Q: What are the target and the starting design?

A: The target is a DUF6932 family protein from Marinomonas: MSQKETFEPLYNGGFHVKTLGQIKSELVDAFPLSQTRLILFNKFSLFLDHLINKLHVKPDTIWIDGSYTTVKENPADIDILVVFDKDSANAMSQNNQKDLKQLIANKGFSSLYSCDVYWVSKGDQEMMSYWRGWYGFDRKDNAKGIIKLTMEEPV

The binder is a nanobody, numbered sequentially rather than by an antibody scheme: QVQLAETGGGLVQPGGARTLSCAASESVDDFQISGWYRQAPGKPRELVAEIRRNGSAKYGDSLKGRFTISRDNAANTVNLQMNNLAPEDTALYYCNAVIFRDLSTYLYWGQGTQVTVSS

This is the structural model for those sequences.
Amino acid sequence: MSQKETFEPLYNGGFHVKTLGQIKSELVDAFPLSQTRLILFNKFSLFLDHLINKLHVKPDTIWIDGSYTTVKENPADIDILVVFDKDSANAMSQNNQKDLKQLIANKGFSSLYSCDVYWVSKGDQEMMSYWRGWYGFDRKDNAKGIIKLTMEEPV
Amino acid sequence: QVQLAETGGGLVQPGGARTLSCAASESVDDFQISGWYRQAPGKPRELVAEIRRNGSAKYGDSLKGRFTISRDNAANTVNLQMNNLAPEDTALYYCNAVIFRDLSTYLYWGQGTQVTVSS
């Protein structure tokens, strides 16, 4: 497999807390010639609505990374890490647990929502460290910023 | 309860090439991370290569350019192509996989396959 082209990150190393409105402004509106960024943002919003509003899952944290957070004009998807609280999810109704399991398992997330979603249980420090290393550096080991999504608007 | 079975090990001449395959009992499309590790006698286990579900790969520091990891969805394997092998590549090679299921992360290891590079 050939190496993919590396694009300059939009954000300096470390975490950058952003609302959906800030993500739209900085990653969609700032790219007026992009043919993919608005569509990806809308599909990502539908993914969040499905997870949070329809299934009532309260993720501990959501990270956004990949080429969507670089200068690439037309990224193909959005890379997402979702951290779940297993105990909270096990307290859900049986129907919602079943739907969540189908959402996690065996489902073209990249087809339906154009998101490449990775999942981590809350408290799994090894997997959190692994993904921090993957998302926090580009293919040339330069520091790369990671977006942490917040649903709260800035004051 | 995922089972991983490595094949392709054996004796190889210096400068030679070899492909290791890791056959899985479940779809490799469901693995969030797949990887190859190795352990030489008296040394700690070390990363050789990892591949995420989206095809992005990461390699151990001294292994870039000689080794390539890939997934073969049709054969349901995770493969490691090794080129320009040297005696220091002699080790027991393990594949592993990380699966998220039932809101938990599960890590599975294969039994390992021996690669021996002799002079």
């Amino acid at each position: 497999m050939s190496q993919k082209e590396t694009f300059e990150p939009l954000y300096n190393g470390g975490f950058h807390v952003k609302t959906l409105g800030q993500i739209k402004s900085e990653l969609v509106d700032a790219f007026p010639l992009s043919q993919t960024r608005l569509i990806l943002f809308n599909k990502f919003s539908l993914f969040l609505d499905h997870l949070i509003n329809k299934l009532h899952v309260k993720p501990d944290t959501i990270w956004i990374d990949g080429s969507y957070t670089t200068v690439k004009e037309n990224p193909a998807d959005i890379d997402i890490l979702v951290v779940f609280d297993k105990d909270s999810a096990n307290a859900m109704s049986q129907n919602n647990q079943k739907d969540l399991k189908q959402l996690i398992a065996n489902k073209g997330f990249s087809s339906l929502y154009s998101c490449d979603v990775y999942w981590v249980s809350k408290g799994d420090q090894e997997m959190m460290s692994y993904w921090r290393g993957w998302y926090g550096f580009d293919r040339k080991d330069n520091a790369k910023g990671i977006i942490k999504l917040t649903m709260e608007e800035p004051v | 309860q995922v089972q991983l079975a490595e094949t392709g090990g054996g004796l190889v001449q210096p400068g030679g090439a070899r492909t290791l395959s890791c056959a899985a009992s479940e779809s490799v499309d469901d693995f969030q991370i797949s990887g190859w590790y190795r352990q030489a006698p008296g040394k700690p286990r070390e990363l050789v290569a990892e591949i995420r579900r989206n095809g992005s790969a990461k390699y151990g520091d001294s292994l870039k350019g000689r080794f390539t990891i890939s997934r073969d969805n049709a054969a349901n394997t995770v493969n490691l192509q090794m080129n320009n092998l040297a005696p220091e590549d002699t080790a027991l090679y393990y594949c592993n996989a990380v699966i998220f299921r039932d809101l938990s992360t599960y890590l599975y290891w294969g039994q390992g396959t021996q690669v021996t590079v002799s002079s």

All structures and outcomes here are computed predictions, not measurements.

Q: How does it sit?

A: The binder's CDR1 and CDR2 loops meet the target's strand residue Tyr118 and helical Tyr130, Trp131 and Trp134, while its Arg52 pairs with target Asp79. CDR3 reaches the target's Phe84, Leu100, Lys101 and Met127. This design is the first baseline.

Q: What happens with arginine 52 to tryptophan, valine 98 to glutamate and serine 104 to tyrosine?

A: A large loss is predicted, and no reliable pose emerges. The original residues contact target Asp79, Met127 and Lys86 respectively, but no single mutation can be blamed.

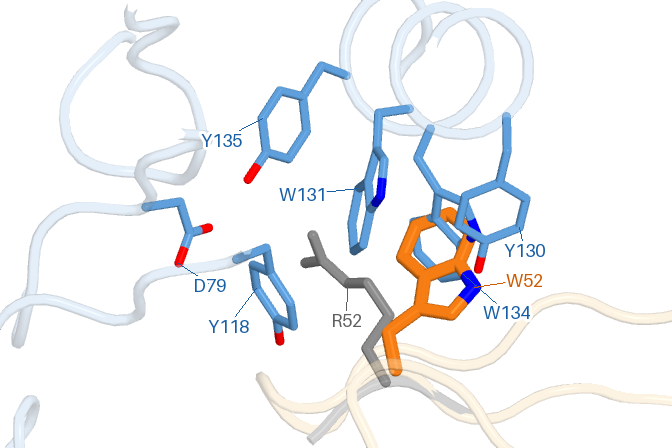
Arginine 52 to tryptophan, overlaid on the earlier pose near target Asp79 and Trp131, with the old side chain gray, the new orange and target residues blue. In every panel, a dashed line is a polar contact in that particular model; the discussion ignores those that don't recur across predictions.

Q: And arginine 53 to leucine, in CDR2?

A: The modelled interaction gets weaker. Leucine rests against target Lys107 and Tyr118, but the hydrogen bonds to Val117 and Tyr118 disappear. Nonpolar contact may not repay that loss.

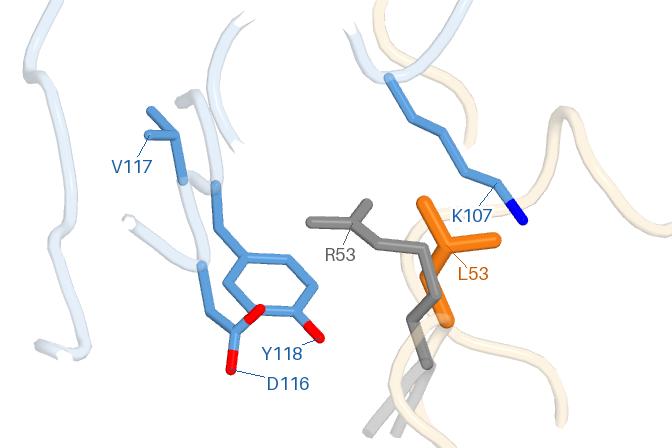
Arginine 53 to leucine, beside target Lys107, Val117 and Tyr118.

Q: What about leucine 103 to phenylalanine, in CDR3?

A: It is predicted to be advantageous and becomes the baseline. The ring keeps leucine's contacts with target Ala89 and Leu100 and adds Phe84, Gln97 and Lys101, while the backbone still bonds to Ser121. It probably fills this largely hydrophobic pocket better.

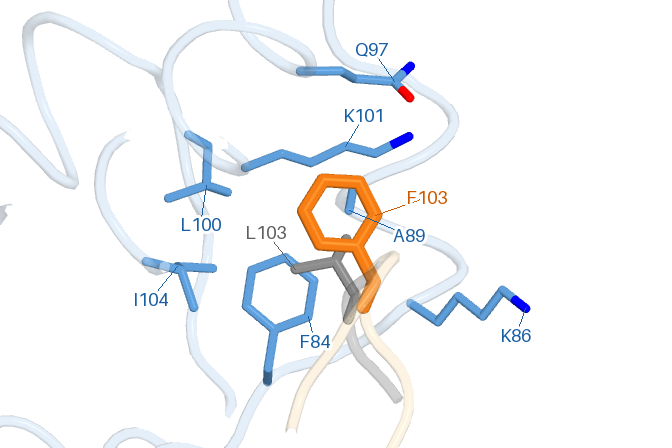
Leucine 103 to phenylalanine, among target Phe84, Ala89, Leu100 and Lys101.

Q: Aspartate 30 to asparagine, lysine 58 to arginine and leucine 107 to arginine?

A: This is a predicted gain, and all three carry forward. Arg58 lies on target Trp134, as lysine does. Asn30 only grazes target Ala105, and Arg107 newly brushes Glu126 and Met127. Such modest changes leave the cause unclear.

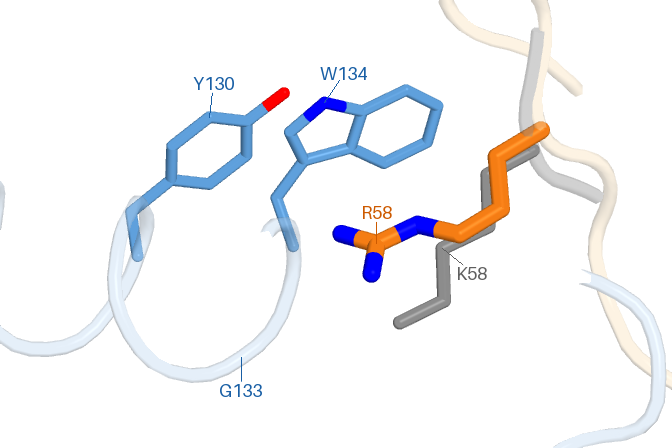
Lysine 58 to arginine, near target Tyr130 and Trp134.

Q: How do arginine 52 to tyrosine, arginine 53 to leucine and aspartate 102 to tyrosine fare?

A: They are predicted to be damaging. Tyr52 adds a hydrogen bond to target Tyr130, and Leu53 still meets Lys107 and Tyr118, but Tyr102 gives up the salt bridge to target Lys101. That may contribute, though Leu53 is already unfavorable alone.

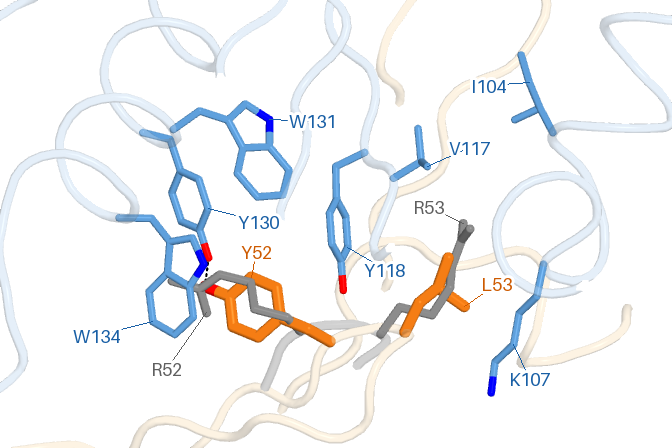
Arginine 52 to tyrosine and arginine 53 to leucine, near target Lys107, Tyr118 and Tyr130.

Q: What does phenylalanine 100 to valine do?

A: A loss is predicted. This CDR3 ring touches target Phe84, Ile104, Trp119 and Val120, whereas valine reaches only Ile104 and Trp119. It seems too small for this hydrophobic patch.

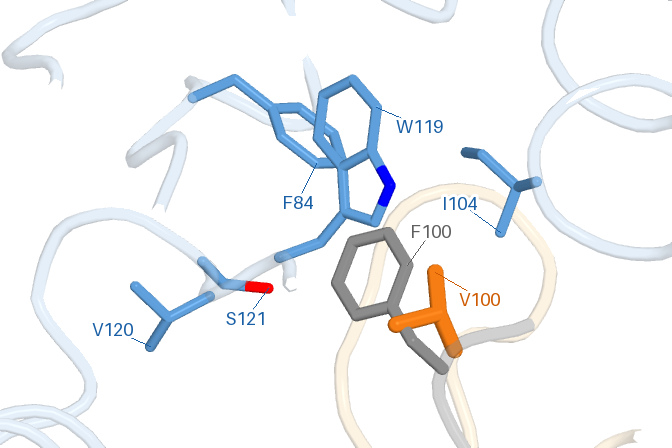
Phenylalanine 100 to valine, beside target Phe84, Ile104, Trp119 and Val120.

Q: Glutamine 32 to arginine, isoleucine 33 to methionine and arginine 58 to serine?

A: The modelled interaction gets much weaker, with no dependable pose. In the baseline, Gln32 bonds to the target's Trp119 backbone, Ile33 meets Tyr130 and Trp131, and Arg58 covers Trp134. Disturbing them together may unseat the binder.

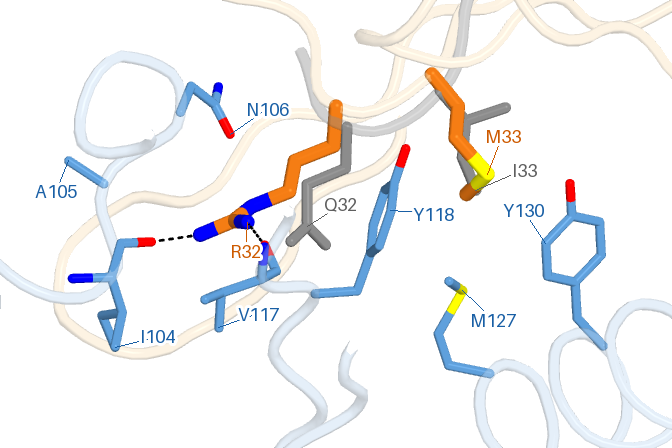
Glutamine 32 to arginine and isoleucine 33 to methionine, near target Tyr118 and Tyr130.

Q: What follows from arginine 52 to glutamate, arginine 58 to tyrosine and aspartate 102 to glutamate?

A: These are predicted to be strongly deleterious. Tyr58 stays on target Trp134, and Glu102 keeps the bridge to Lys101. Glu52 bonds to Trp134 but loses Trp131. A negative charge may suit this aromatic site near target Asp79 poorly, though that mutation is not isolated.

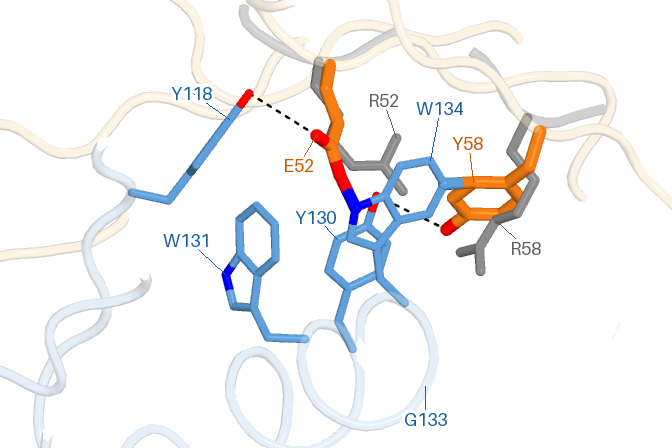
Arginine 52 to glutamate and arginine 58 to tyrosine, near target Trp131 and Trp134.

Q: And serine 56 to aspartate, valine 98 to threonine and phenylalanine 103 to lysine?

A: A large predicted loss results, without a trustworthy pose. Putting a charge into the pocket at target Phe84 and Leu100 is a plausible cause, but the contacts of Ser56 with target Trp134 and Val98 with Met127 are also at stake.

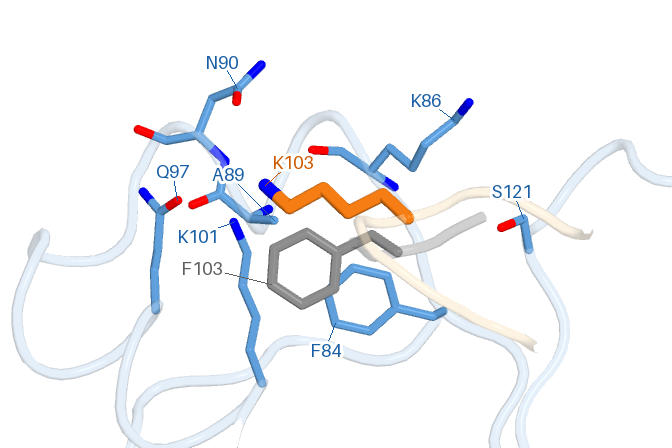
Phenylalanine 103 to lysine, overlaid on the earlier pose near target Phe84, Ala89 and Lys101.

Q: Arginine 52 to serine by itself?

A: This CDR2 mutation is predicted to be deleterious. Serine keeps target Tyr118 and Trp134 but no longer reaches Trp131, suggesting that the position needs more bulk.

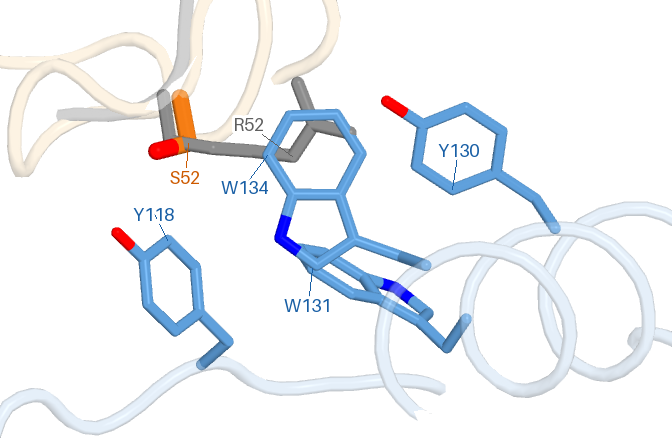
Arginine 52 to serine, among target Tyr118, Trp131 and Trp134.

Q: What about serine 56 to alanine, arginine 58 to tyrosine and phenylalanine 103 to leucine?

A: The design is predicted to be severely damaged. Ala56 and Tyr58 both stay on target Trp134, while Leu103 loses Ala89 and the backbone bond to Ser121. Reversing the earlier gain probably accounts for part of the drop.

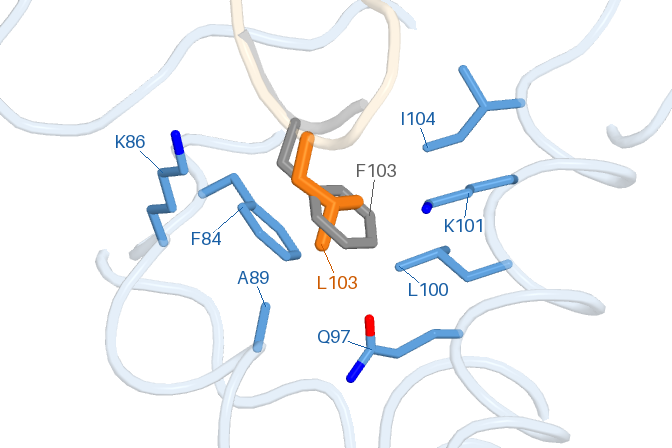
Phenylalanine 103 to leucine, among target Phe84, Ala89 and Leu100.

Q: Aspartate 29 to tryptophan, arginine 52 to phenylalanine and threonine 105 to valine?

A: The modelled interaction weakens. Phe52 adds contact with target Tyr130, and Val105 with Val120 and Ser121. However, Trp29 gives up the salt bridge to target Lys107, and binder Val98 leaves Met127. The contacts do not single out a cause.

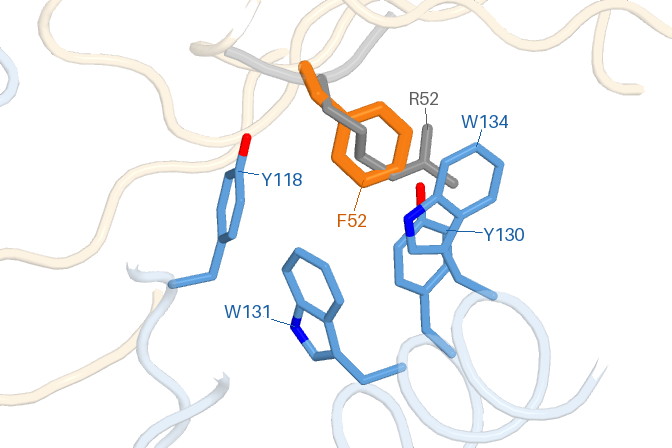
Arginine 52 to phenylalanine, among target Tyr118, Tyr130, Trp131 and Trp134.

Q: How about aspartate 29 to glutamine, arginine 52 to isoleucine and serine 56 to tyrosine?

A: The set is predicted to be neutral, so the baseline stays. Gln29 loses the bridge to target Lys107, Ile52 preserves contact with Tyr118, Trp131 and Trp134, and Tyr56 adds Arg139. Gains and losses may cancel, but neither that bridge nor the charge at 52 appears indispensable.

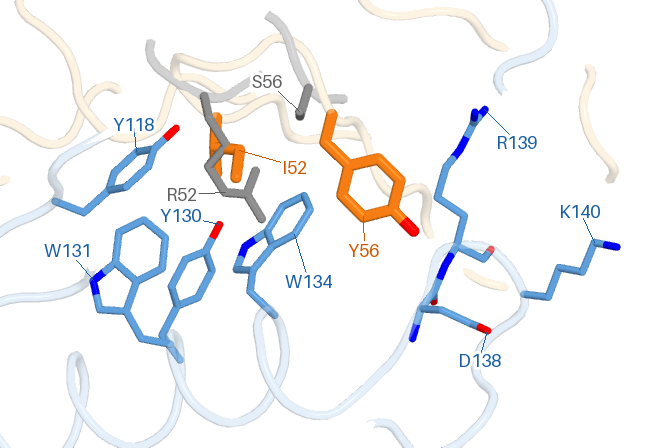
Arginine 52 to isoleucine and serine 56 to tyrosine, near target Trp131, Trp134 and Arg139.

Q: Glutamine 32 to valine, glutamate 50 to leucine and asparagine 54 to leucine?

A: Together they bring a predicted loss. All three still touch the target, but their side chains no longer bond to its Trp119 backbone, Tyr130, or Asp116 and Tyr118, respectively. Shedding so much hydrogen bonding at once may outweigh the added nonpolar contact.

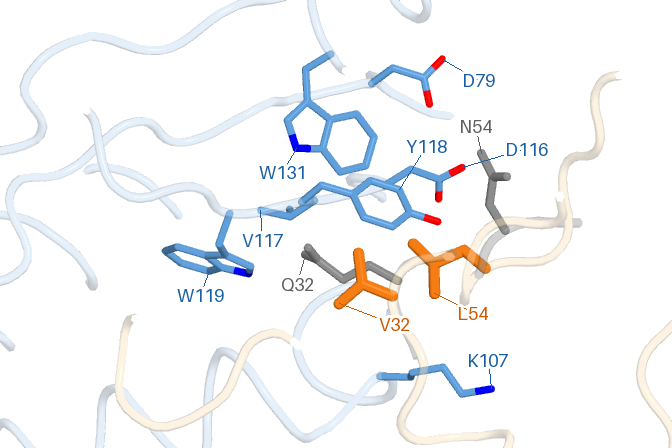
Asparagine 54 to leucine and glutamine 32 to valine, near target Asp116, Tyr118 and Trp119.

Q: What comes of asparagine 30 to methionine, arginine 58 to tryptophan and valine 98 to alanine?

A: They are predicted to be tolerated, without displacing the baseline. Met30 only skims target Ala105, Trp58 takes over the contact with Trp134, and Ala98 lets go of Met127. These positions seem to allow some latitude.

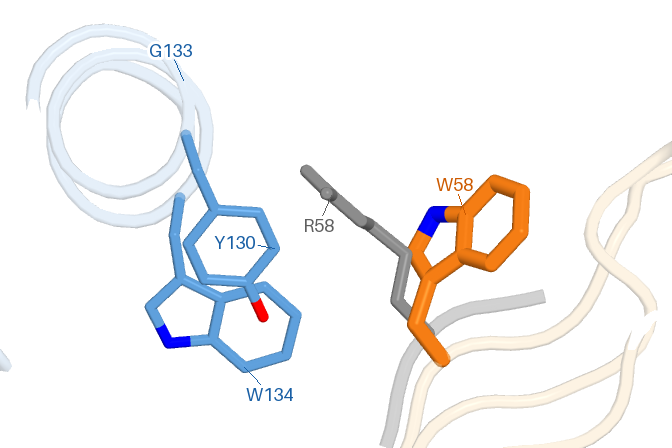
Arginine 58 to tryptophan, near target Tyr130 and Trp134.

Q: And alanine 57 to leucine?

A: The modelled interaction is essentially unchanged, and alanine stays. Either side chain makes only glancing contact with target Trp134, so extra bulk here probably has little to meet.

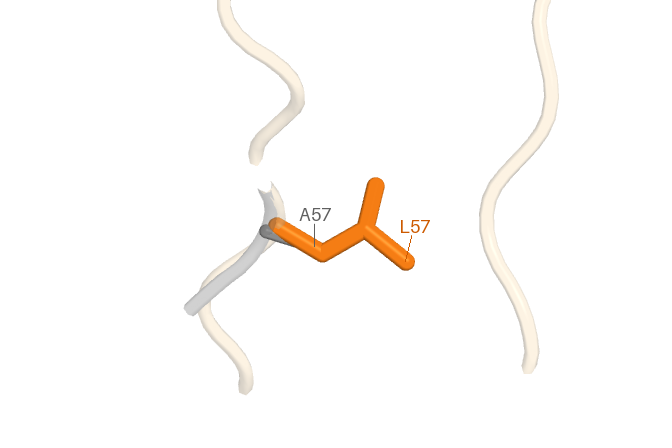
Alanine 57 to leucine, with no target residue close enough to draw.

Q: Glutamine 32 to valine, glutamate 50 to phenylalanine and arginine 52 to tryptophan?

A: The combination is predicted to be highly damaging, and no credible pose remains. It removes the side chains that bond to target Trp119 and Tyr130, and the new rings may crowd the target's aromatic residues.

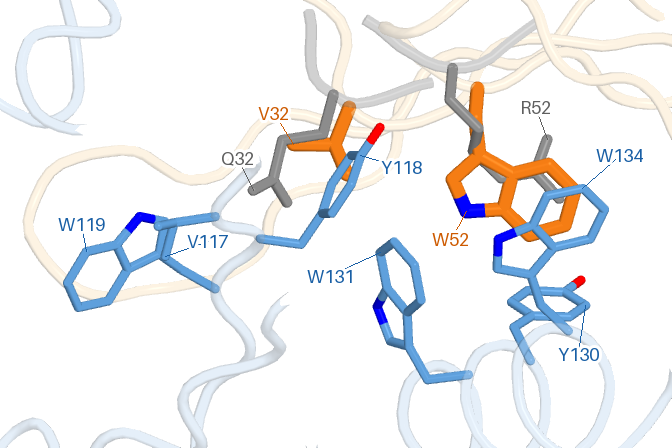
Arginine 52 to tryptophan and glutamine 32 to valine, near target Tyr118, Trp119 and Trp131.

Q: What about isoleucine 33 to valine, arginine 53 to serine and asparagine 54 to glycine?

A: These are predicted to be beneficial and form the new baseline. Val33 adds target Trp134 to Tyr130 and Trp131, and binder Gln32 now touches Trp131. Ser53 and Gly54 keep their backbone bonds to target Tyr118, though asparagine's side-chain bonds vanish. Smaller residues may let the loops settle closer, but the credit cannot be divided.

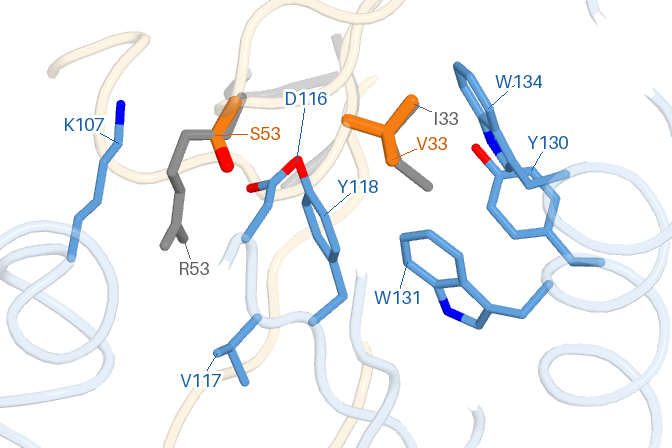
Isoleucine 33 to valine and arginine 53 to serine, near target Lys107, Tyr118 and Trp131.

Q: Which design is best overall?

A: That last one, whose confidently modelled interaction is far stronger than the start's. It carries Asn30, Val33, Ser53, Gly54, Arg58, Phe103 and Arg107: QVQLAETGGGLVQPGGARTLSCAASESVDNFQVSGWYRQAPGKPRELVAEIRSGGSARYGDSLKGRFTISRDNAANTVNLQMNNLAPEDTALYYCNAVIFRDFSTYRYWGQGTQVTVSS

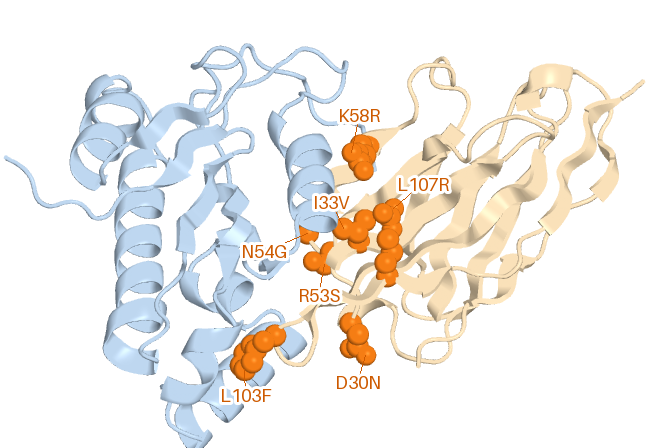
The final complex, with the target pale blue, the binder pale orange and side chains that differ from the start as orange spheres.

Q: What does this target want from a binder?

A: The predictions favor phenylalanines at binder positions 100 and 103, against the target's hydrophobic surface around Phe84, Leu100 and Ile104. Shrinking either is unfavorable.

Against target Tyr118, Trp131 and Trp134, they favor a substantial side chain at 52. Arginine also pairs with Asp79 in the final design, and isoleucine is tolerated in one combination. Serine is worse, as is every design with glutamate or an aromatic residue there, though those carry other mutations.

Small residues at 33, 53 and 54 are favored as a set, with the backbone at 53 and 54 bonding to target Tyr118; leucine at 53 is best avoided. The predictions also support keeping binder Gln32 and Glu50 for hydrogen bonds to target Trp119 and Tyr130, and Asp102 opposite Lys101, although none is changed alone. Binder positions 30 and 57 appear to matter little.